Substitutions in a minibinder against a DUF7698 domain-containing protein

The target is a DUF7698 domain-containing protein.

Target sequence: MKEIKAFEEAKATGANFKESGINSTMYWAYERSKEAGNDTIDFSEVIWDYDIEPIVKACRAYGIDHITISSTFSGLIATLAEFEKQGCRIDGLTKVKTSFTDWQTGEKQILPAILVSI

Starting binder: SREIEIARLKNDQEMLEDALPDLRHKLRAEEASPHPSPRAIQSLQDHIKEATELLEEVERELEEAQ

Every structure and every change in binding described here is a computed prediction rather than a measurement.

1. What happens on changing isoleucine 4 to leucine in the binder's first helix? Predicted affinity increases sharply, and this candidate becomes the baseline, the design on which further substitutions are made. Either side chain only grazes target Ala12, Thr13 and Gly14. Binder Leu44 gains contact with target Val46 while binder Ala7 eases away from target Gly14, but these small changes do not explain so large an effect.

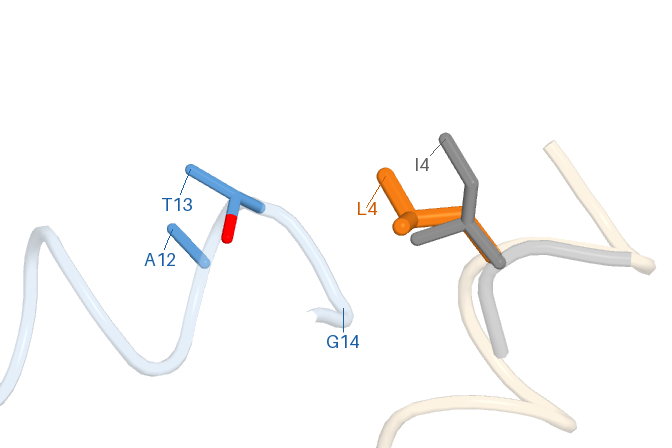
Isoleucine 4 to leucine, with the old side chain in gray, the new one in orange and target Ala12, Thr13 and Gly14 in blue. These views use one predicted model apiece and draw its polar contacts as dashes; the text follows the consensus of the predictions, so the two can differ.

2. How does the first helix respond to changing asparagine 11 to serine and glutamate 14 to glutamine? The pair is strongly disfavored by the calculation. In the baseline, Asn11 hydrogen-bonds to the target backbone at Gly14, Ala15 and Phe17, and Glu14 bonds to target Asn16. The candidate cannot be placed reliably on the target. Serine may be too short to reach that backbone, though either substitution could be responsible.

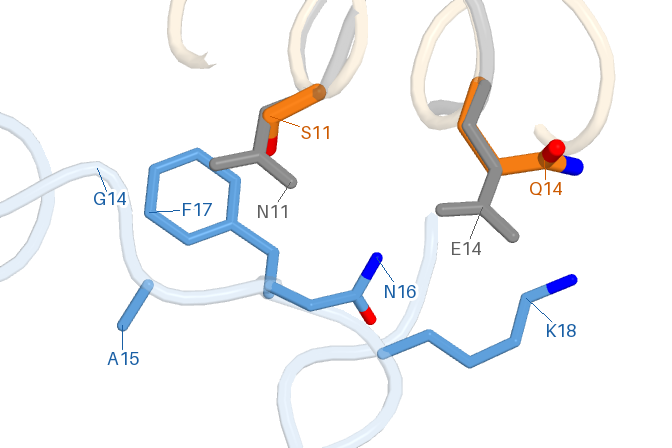
Asparagine 11 to serine and glutamate 14 to glutamine, overlaid on the baseline pose beside target Gly14 through Lys18.

3. What about alanine 19 to phenylalanine, also in the first helix? This is a far poorer predicted binder. Alanine hardly reaches target Ser24, whereas the ring lies against target Asn23, Ser24 and Tyr27. The binder shifts, and its Asp12 loses a salt bridge to target Lys11 and a hydrogen bond to target Tyr27, suggesting that the ring fits here at a cost elsewhere.

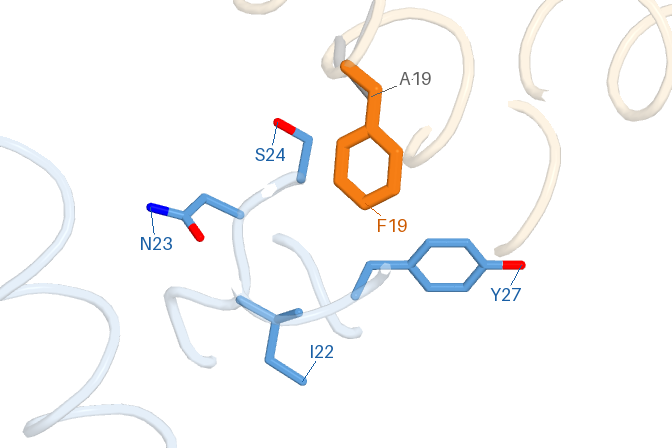
Alanine 19 to phenylalanine near target Asn23, Ser24 and Tyr27, with the old binder overlaid on the new pose.

4. Does changing alanine 40 to leucine in the second helix matter? Predicted affinity is essentially unchanged, so the baseline stays. Alanine rests against target Phe73, while leucine only brushes that ring and target Ser44, Glu45 and Val46. Binder Glu30 also loses its hydrogen bonds to target Ser74. The extra bulk seems to find no snug pocket.

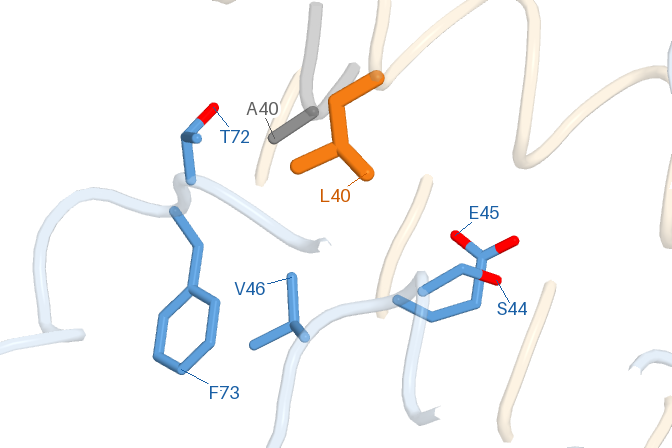
Alanine 40 to leucine beside target Ser44, Glu45, Val46 and Phe73.

5. What follows from changing aspartate 12 to lysine in the first helix? The predicted effect is strongly negative, and no dependable pose emerges. Aspartate forms a salt bridge with target Lys11 and a hydrogen bond with target Tyr27. Although the target's nearby Glu31 might welcome a positive charge, losing those bonds and facing another lysine probably outweighs that attraction.

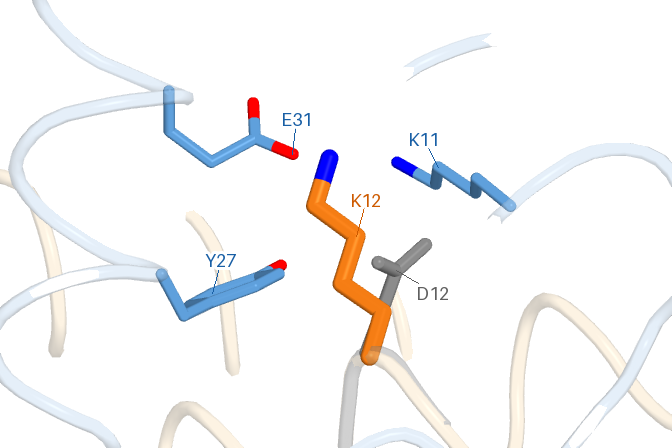
Aspartate 12 to lysine, overlaid on the baseline pose beside target Lys11, Tyr27 and Glu31.

6. How does alanine 19 to glutamine fare? It underperforms the baseline in silico. Glutamine reaches farther than alanine, settling against target Ser24 and Trp28. However, binder Leu16 loses contact with target Tyr27, and binder Leu23 with target Trp28 and Glu45. The polar amide may be a poor replacement for that leucine packing.

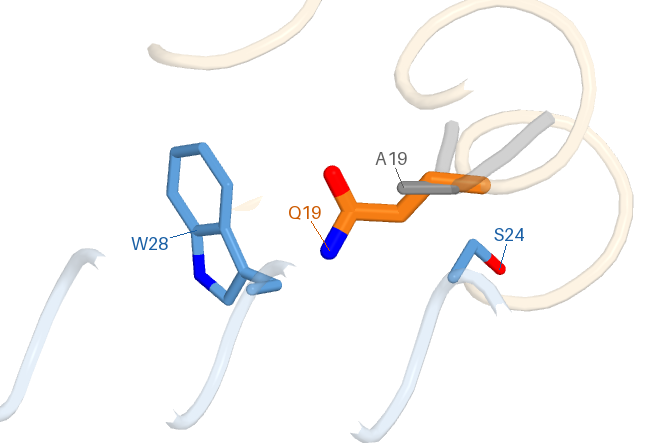
Alanine 19 to glutamine beside target Ser24 and Trp28.

7. What if alanine 7 to arginine accompanies alanine 19 to phenylalanine in the first helix? Predicted affinity decreases steeply. Arg7, like alanine, only skims the target near Gly14, while Phe19 meets target Asn23, Ser24, Tyr27 and Trp28. The binder again shifts and its Asp12 loses both bonds, much as with phenylalanine alone.

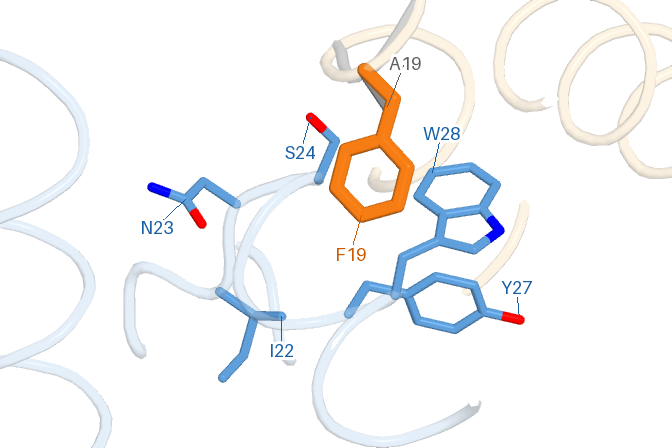
Alanine 19 to phenylalanine near target Ser24, Tyr27 and Trp28, with the old binder overlaid on the new pose.

8. And if alanine 7 to arginine comes with proline 36 to glycine, in the binder's loop? The calculation finds little difference, and neither substitution is kept. Arg7 sits more closely against target Gly14 than alanine does, and neither residue at position 36 holds a lasting target contact. Binder Ser33 and Ser37 lose hydrogen bonds to target Ser74 and Thr72, respectively, so small gains and losses may cancel.

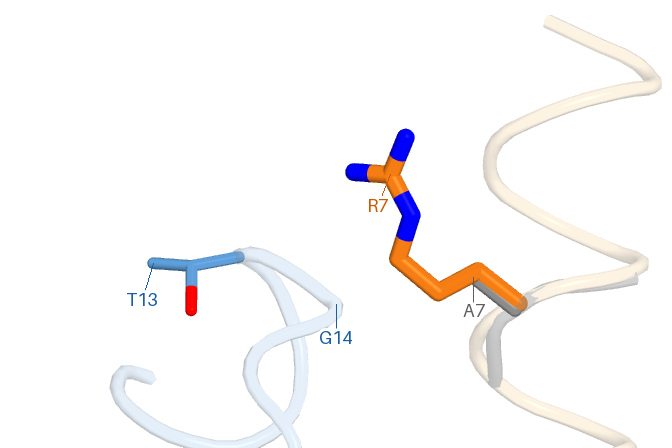
Alanine 7 to arginine beside target Thr13 and Gly14.

9. What is the effect of glutamate 50 to histidine in the second helix? The candidate is a poorer predicted binder. Histidine keeps the contact with target Trp28 and adds one with target Phe100, but the salt bridge to target Arg32 gives way to packing and a hydrogen bond. A mostly neutral ring probably complements arginine less well than a carboxylate does.

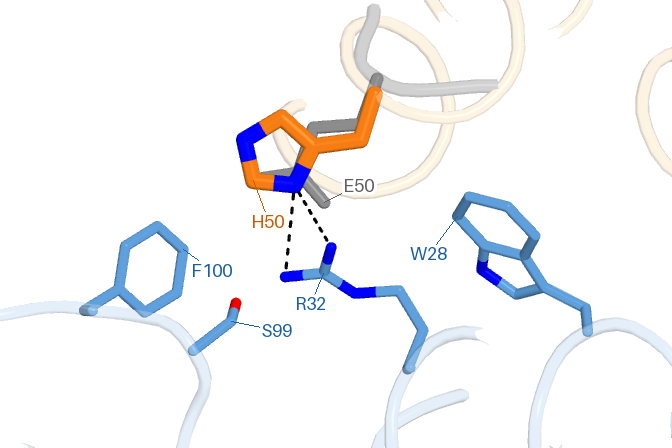
Glutamate 50 to histidine beside target Trp28, Arg32 and Phe100.

10. How do glutamate 14 to tryptophan and alanine 19 to leucine behave together? They underperform badly in silico, leaving the binder's placement uncertain. In the baseline, Glu14 hydrogen-bonds to target Asn16 and lies along target Lys18, while Ala19 sits lightly by target Ser24. Both substitutions add hydrophobic bulk to the first helix, but their effects cannot be separated.

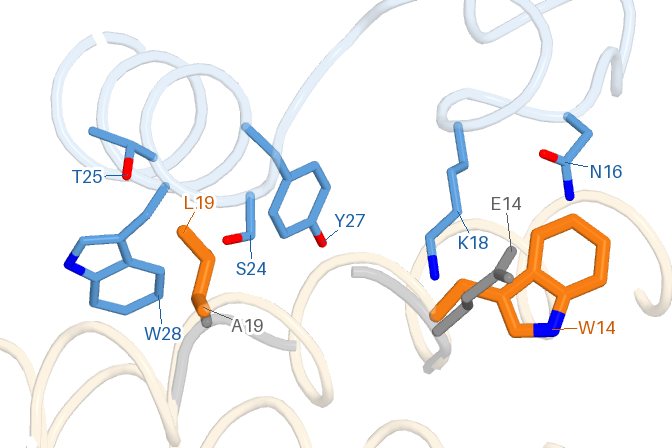
Glutamate 14 to tryptophan and alanine 19 to leucine, overlaid on the baseline pose near target Asn16, Lys18, Ser24 and Trp28.

11. What comes of glutamate 14 to isoleucine with leucine 23 to asparagine, farther along the same helix? Predicted affinity decreases. Ile14 still touches target Lys18 but cannot hydrogen-bond to target Asn16. Asn23 gives up leucine's packing against target Trp28 and scarcely reaches target Glu45. Binder Asp18 also loses its salt bridge to target Lys18, so both polar and hydrophobic losses may contribute.

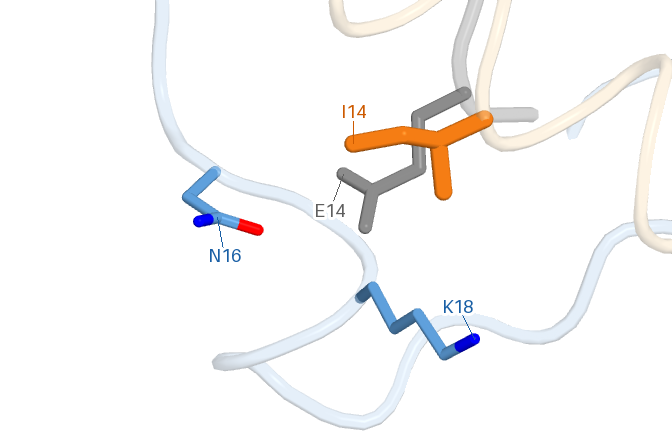
Glutamate 14 to isoleucine beside target Asn16 and Lys18.

12. Does alanine 40 to asparagine make a difference? The predicted effect is about neutral, and alanine stays. Asparagine trades contact with target Phe73 for a hydrogen bond to the backbone of target Thr72, while binder Asp22 and Lys26 lose their bonds to target Thr25. Together with the leucine result, this suggests a tolerant position.

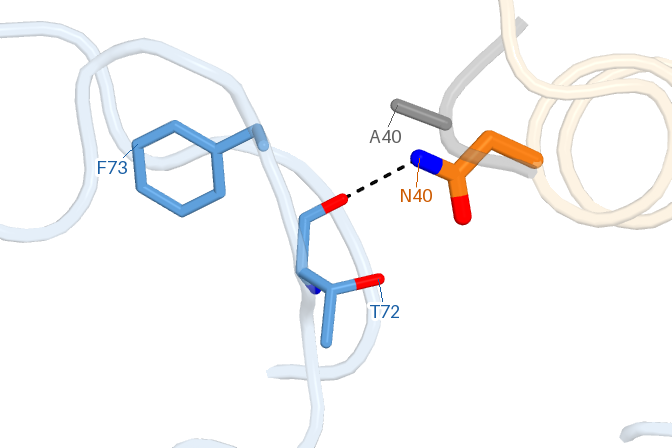
Alanine 40 to asparagine beside target Thr72 and Phe73.

13. What does leucine 16 to proline do in the first helix? It is heavily disfavored by the calculation, which yields no trustworthy pose. Leucine lies against the aromatic rings of target Tyr27 and Trp28. Proline has less reach and lacks the backbone hydrogen that helical bonding requires, so it probably disturbs both packing and helix.

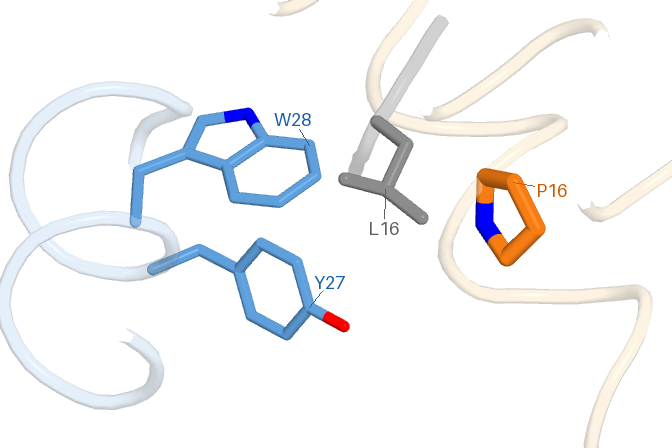
Leucine 16 to proline, overlaid on the baseline pose beside target Tyr27 and Trp28.

14. What happens when alanine 19 to phenylalanine is paired with proline 21 to aspartate in the first helix? The candidate outperforms the baseline in silico and replaces it. Phe19 now nestles among target Ser24, Thr25, Trp28 and Val46, although binder Asp12 loses its salt bridge. Position 21 has no persistent target contact before or after, yet it is the only difference from candidate 3. Removing proline may let the helix seat the ring better, but Asp21 is never tested alone.

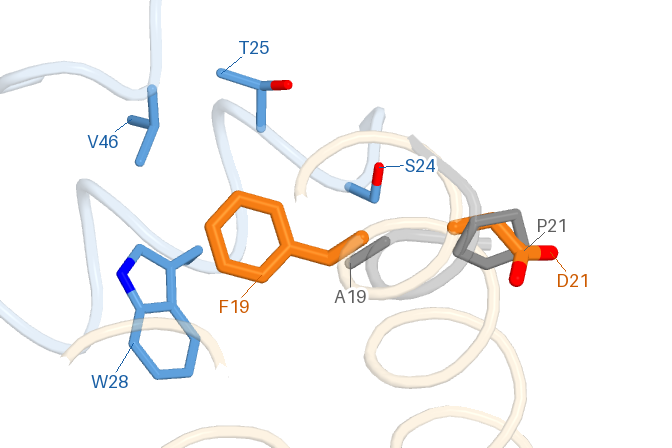
Alanine 19 to phenylalanine and proline 21 to aspartate, with target Ser24, Thr25, Trp28 and Val46.

15. How does the second helix take glutamate 50 to serine with leucine 54 to methionine? The result is a much poorer predicted binder than the new baseline. Ser50 still touches target Trp28 but loses the salt bridge to target Arg32 and contact with target Phe100. Met54 meets target Glu31, whereas leucine covers target Trp28. The lost bridge echoes candidate 9, though either substitution may contribute.

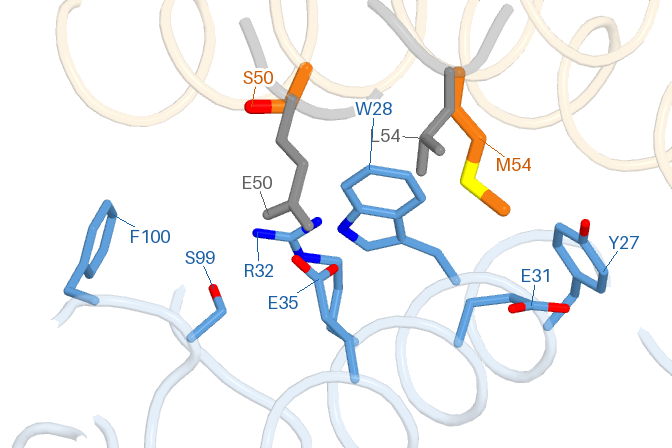
Glutamate 50 to serine and leucine 54 to methionine near target Trp28, Glu31, Arg32 and Phe100.

16. What about aspartate 18 to glutamine and leucine 44 to lysine, one in each helix? Predicted affinity decreases greatly, and the modelled pose is unreliable. Asp18 forms a salt bridge with target Lys18 that neutral glutamine cannot reproduce. Leu44 rests against target Glu45, and any attraction a lysine might have for that acid appears insufficient to offset the pair's costs.

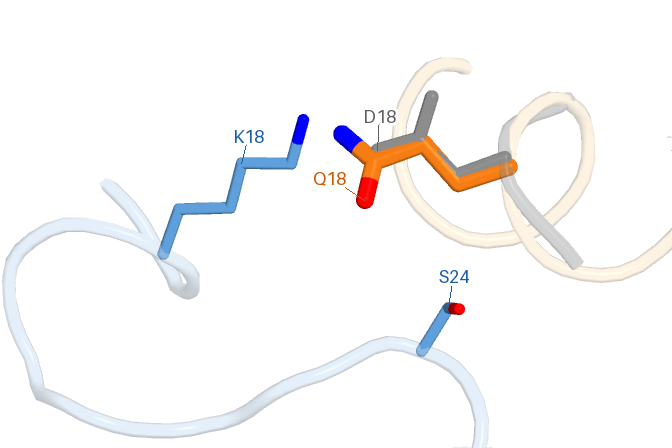
Aspartate 18 to glutamine, overlaid on the baseline pose beside target Lys18 and Ser24.

17. Where do arginine 8 to lysine in the first helix and serine 43 to aspartate in the second lead? Their predicted effect is sharply negative. Lys8 touches target Lys11 and Ala12 but lacks arginine's hydrogen bond to the target backbone. Ser43 hydrogen-bonds to target Glu45, whereas Asp43 makes no consistent contact, possibly because the two acids repel. Neither substitution is tested separately.

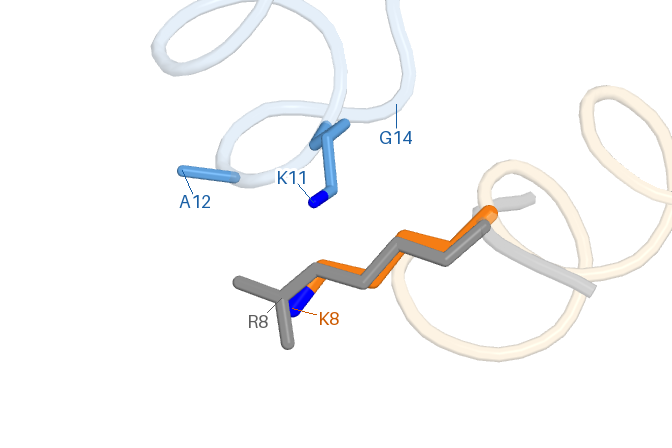
Arginine 8 to lysine beside target Lys11, Ala12 and Gly14.

18. What results from leucine 4 to isoleucine in the first helix with arginine 39 to glutamine in the second? The pair is favored by the calculation and is kept. Ile4 touches target Thr13 just as leucine does. Gln39 loses arginine's hydrogen bond to the backbone of target Ser70 and only brushes target Thr72 and Phe73. Elsewhere, binder Phe19 moves from target Val46 to Glu45, and binder Leu44 picks up target Val46. These contacts do not clearly explain the gain, and neither substitution can be credited alone.

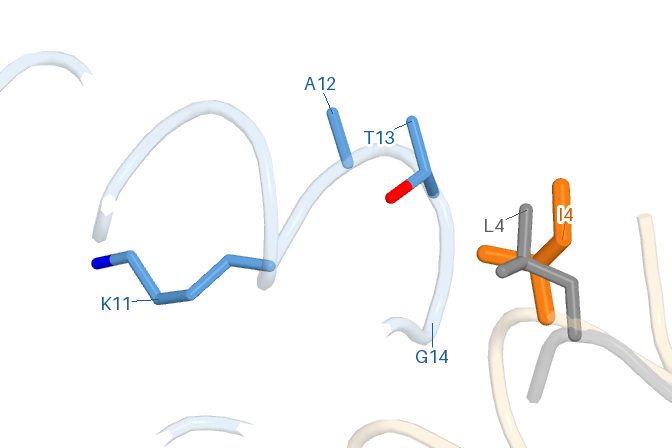
Leucine 4 to isoleucine beside target Lys11 through Gly14.

Candidate 18 is the best design overall, a far better predicted binder than the start, with a confidently modelled interface. Position 4 is isoleucine again, so the net substitutions are alanine 19 to phenylalanine, proline 21 to aspartate and arginine 39 to glutamine.

Final binder: SREIEIARLKNDQEMLEDFLDDLRHKLRAEEASPHPSPQAIQSLQDHIKEATELLEEVERELEEAQ

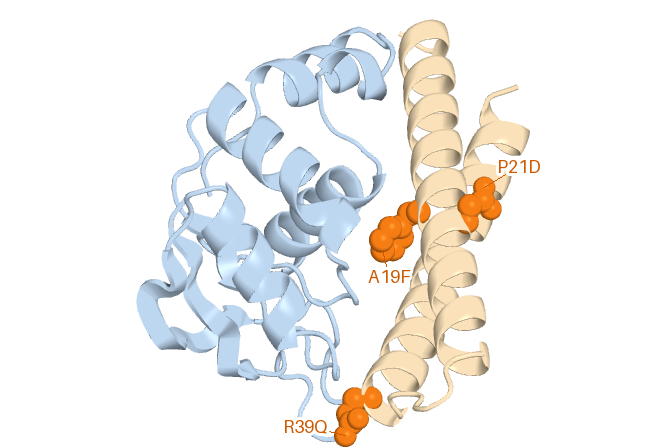
The final complex, with the target in pale blue, the binder in pale orange and side chains that differ from the start as orange spheres.

The predictions favor a binder that covers target Tyr27 and Trp28 with hydrophobic side chains, here Met15, Leu16, Phe19 and Leu54. Phenylalanine at binder position 19 is favored only in designs that also replace Pro21 with aspartate. With that proline present, every candidate that enlarges residue 19 underperforms in silico.

Around this core, the predictions favor matched polar groups: binder Asn11 against the target backbone, Asp12 toward target Tyr27, and acids at positions 14 and 18 beside target Lys18. They also favor keeping binder Glu50, although its salt bridge to target Arg32 is absent from the final model. Binder position 40 tolerates alanine, leucine or asparagine. The predictions argue against proline at binder position 16 and lysine at 12 and, less certainly because the evidence comes from paired substitutions, against a polar residue at 23 or an acid at 43 facing target Glu45.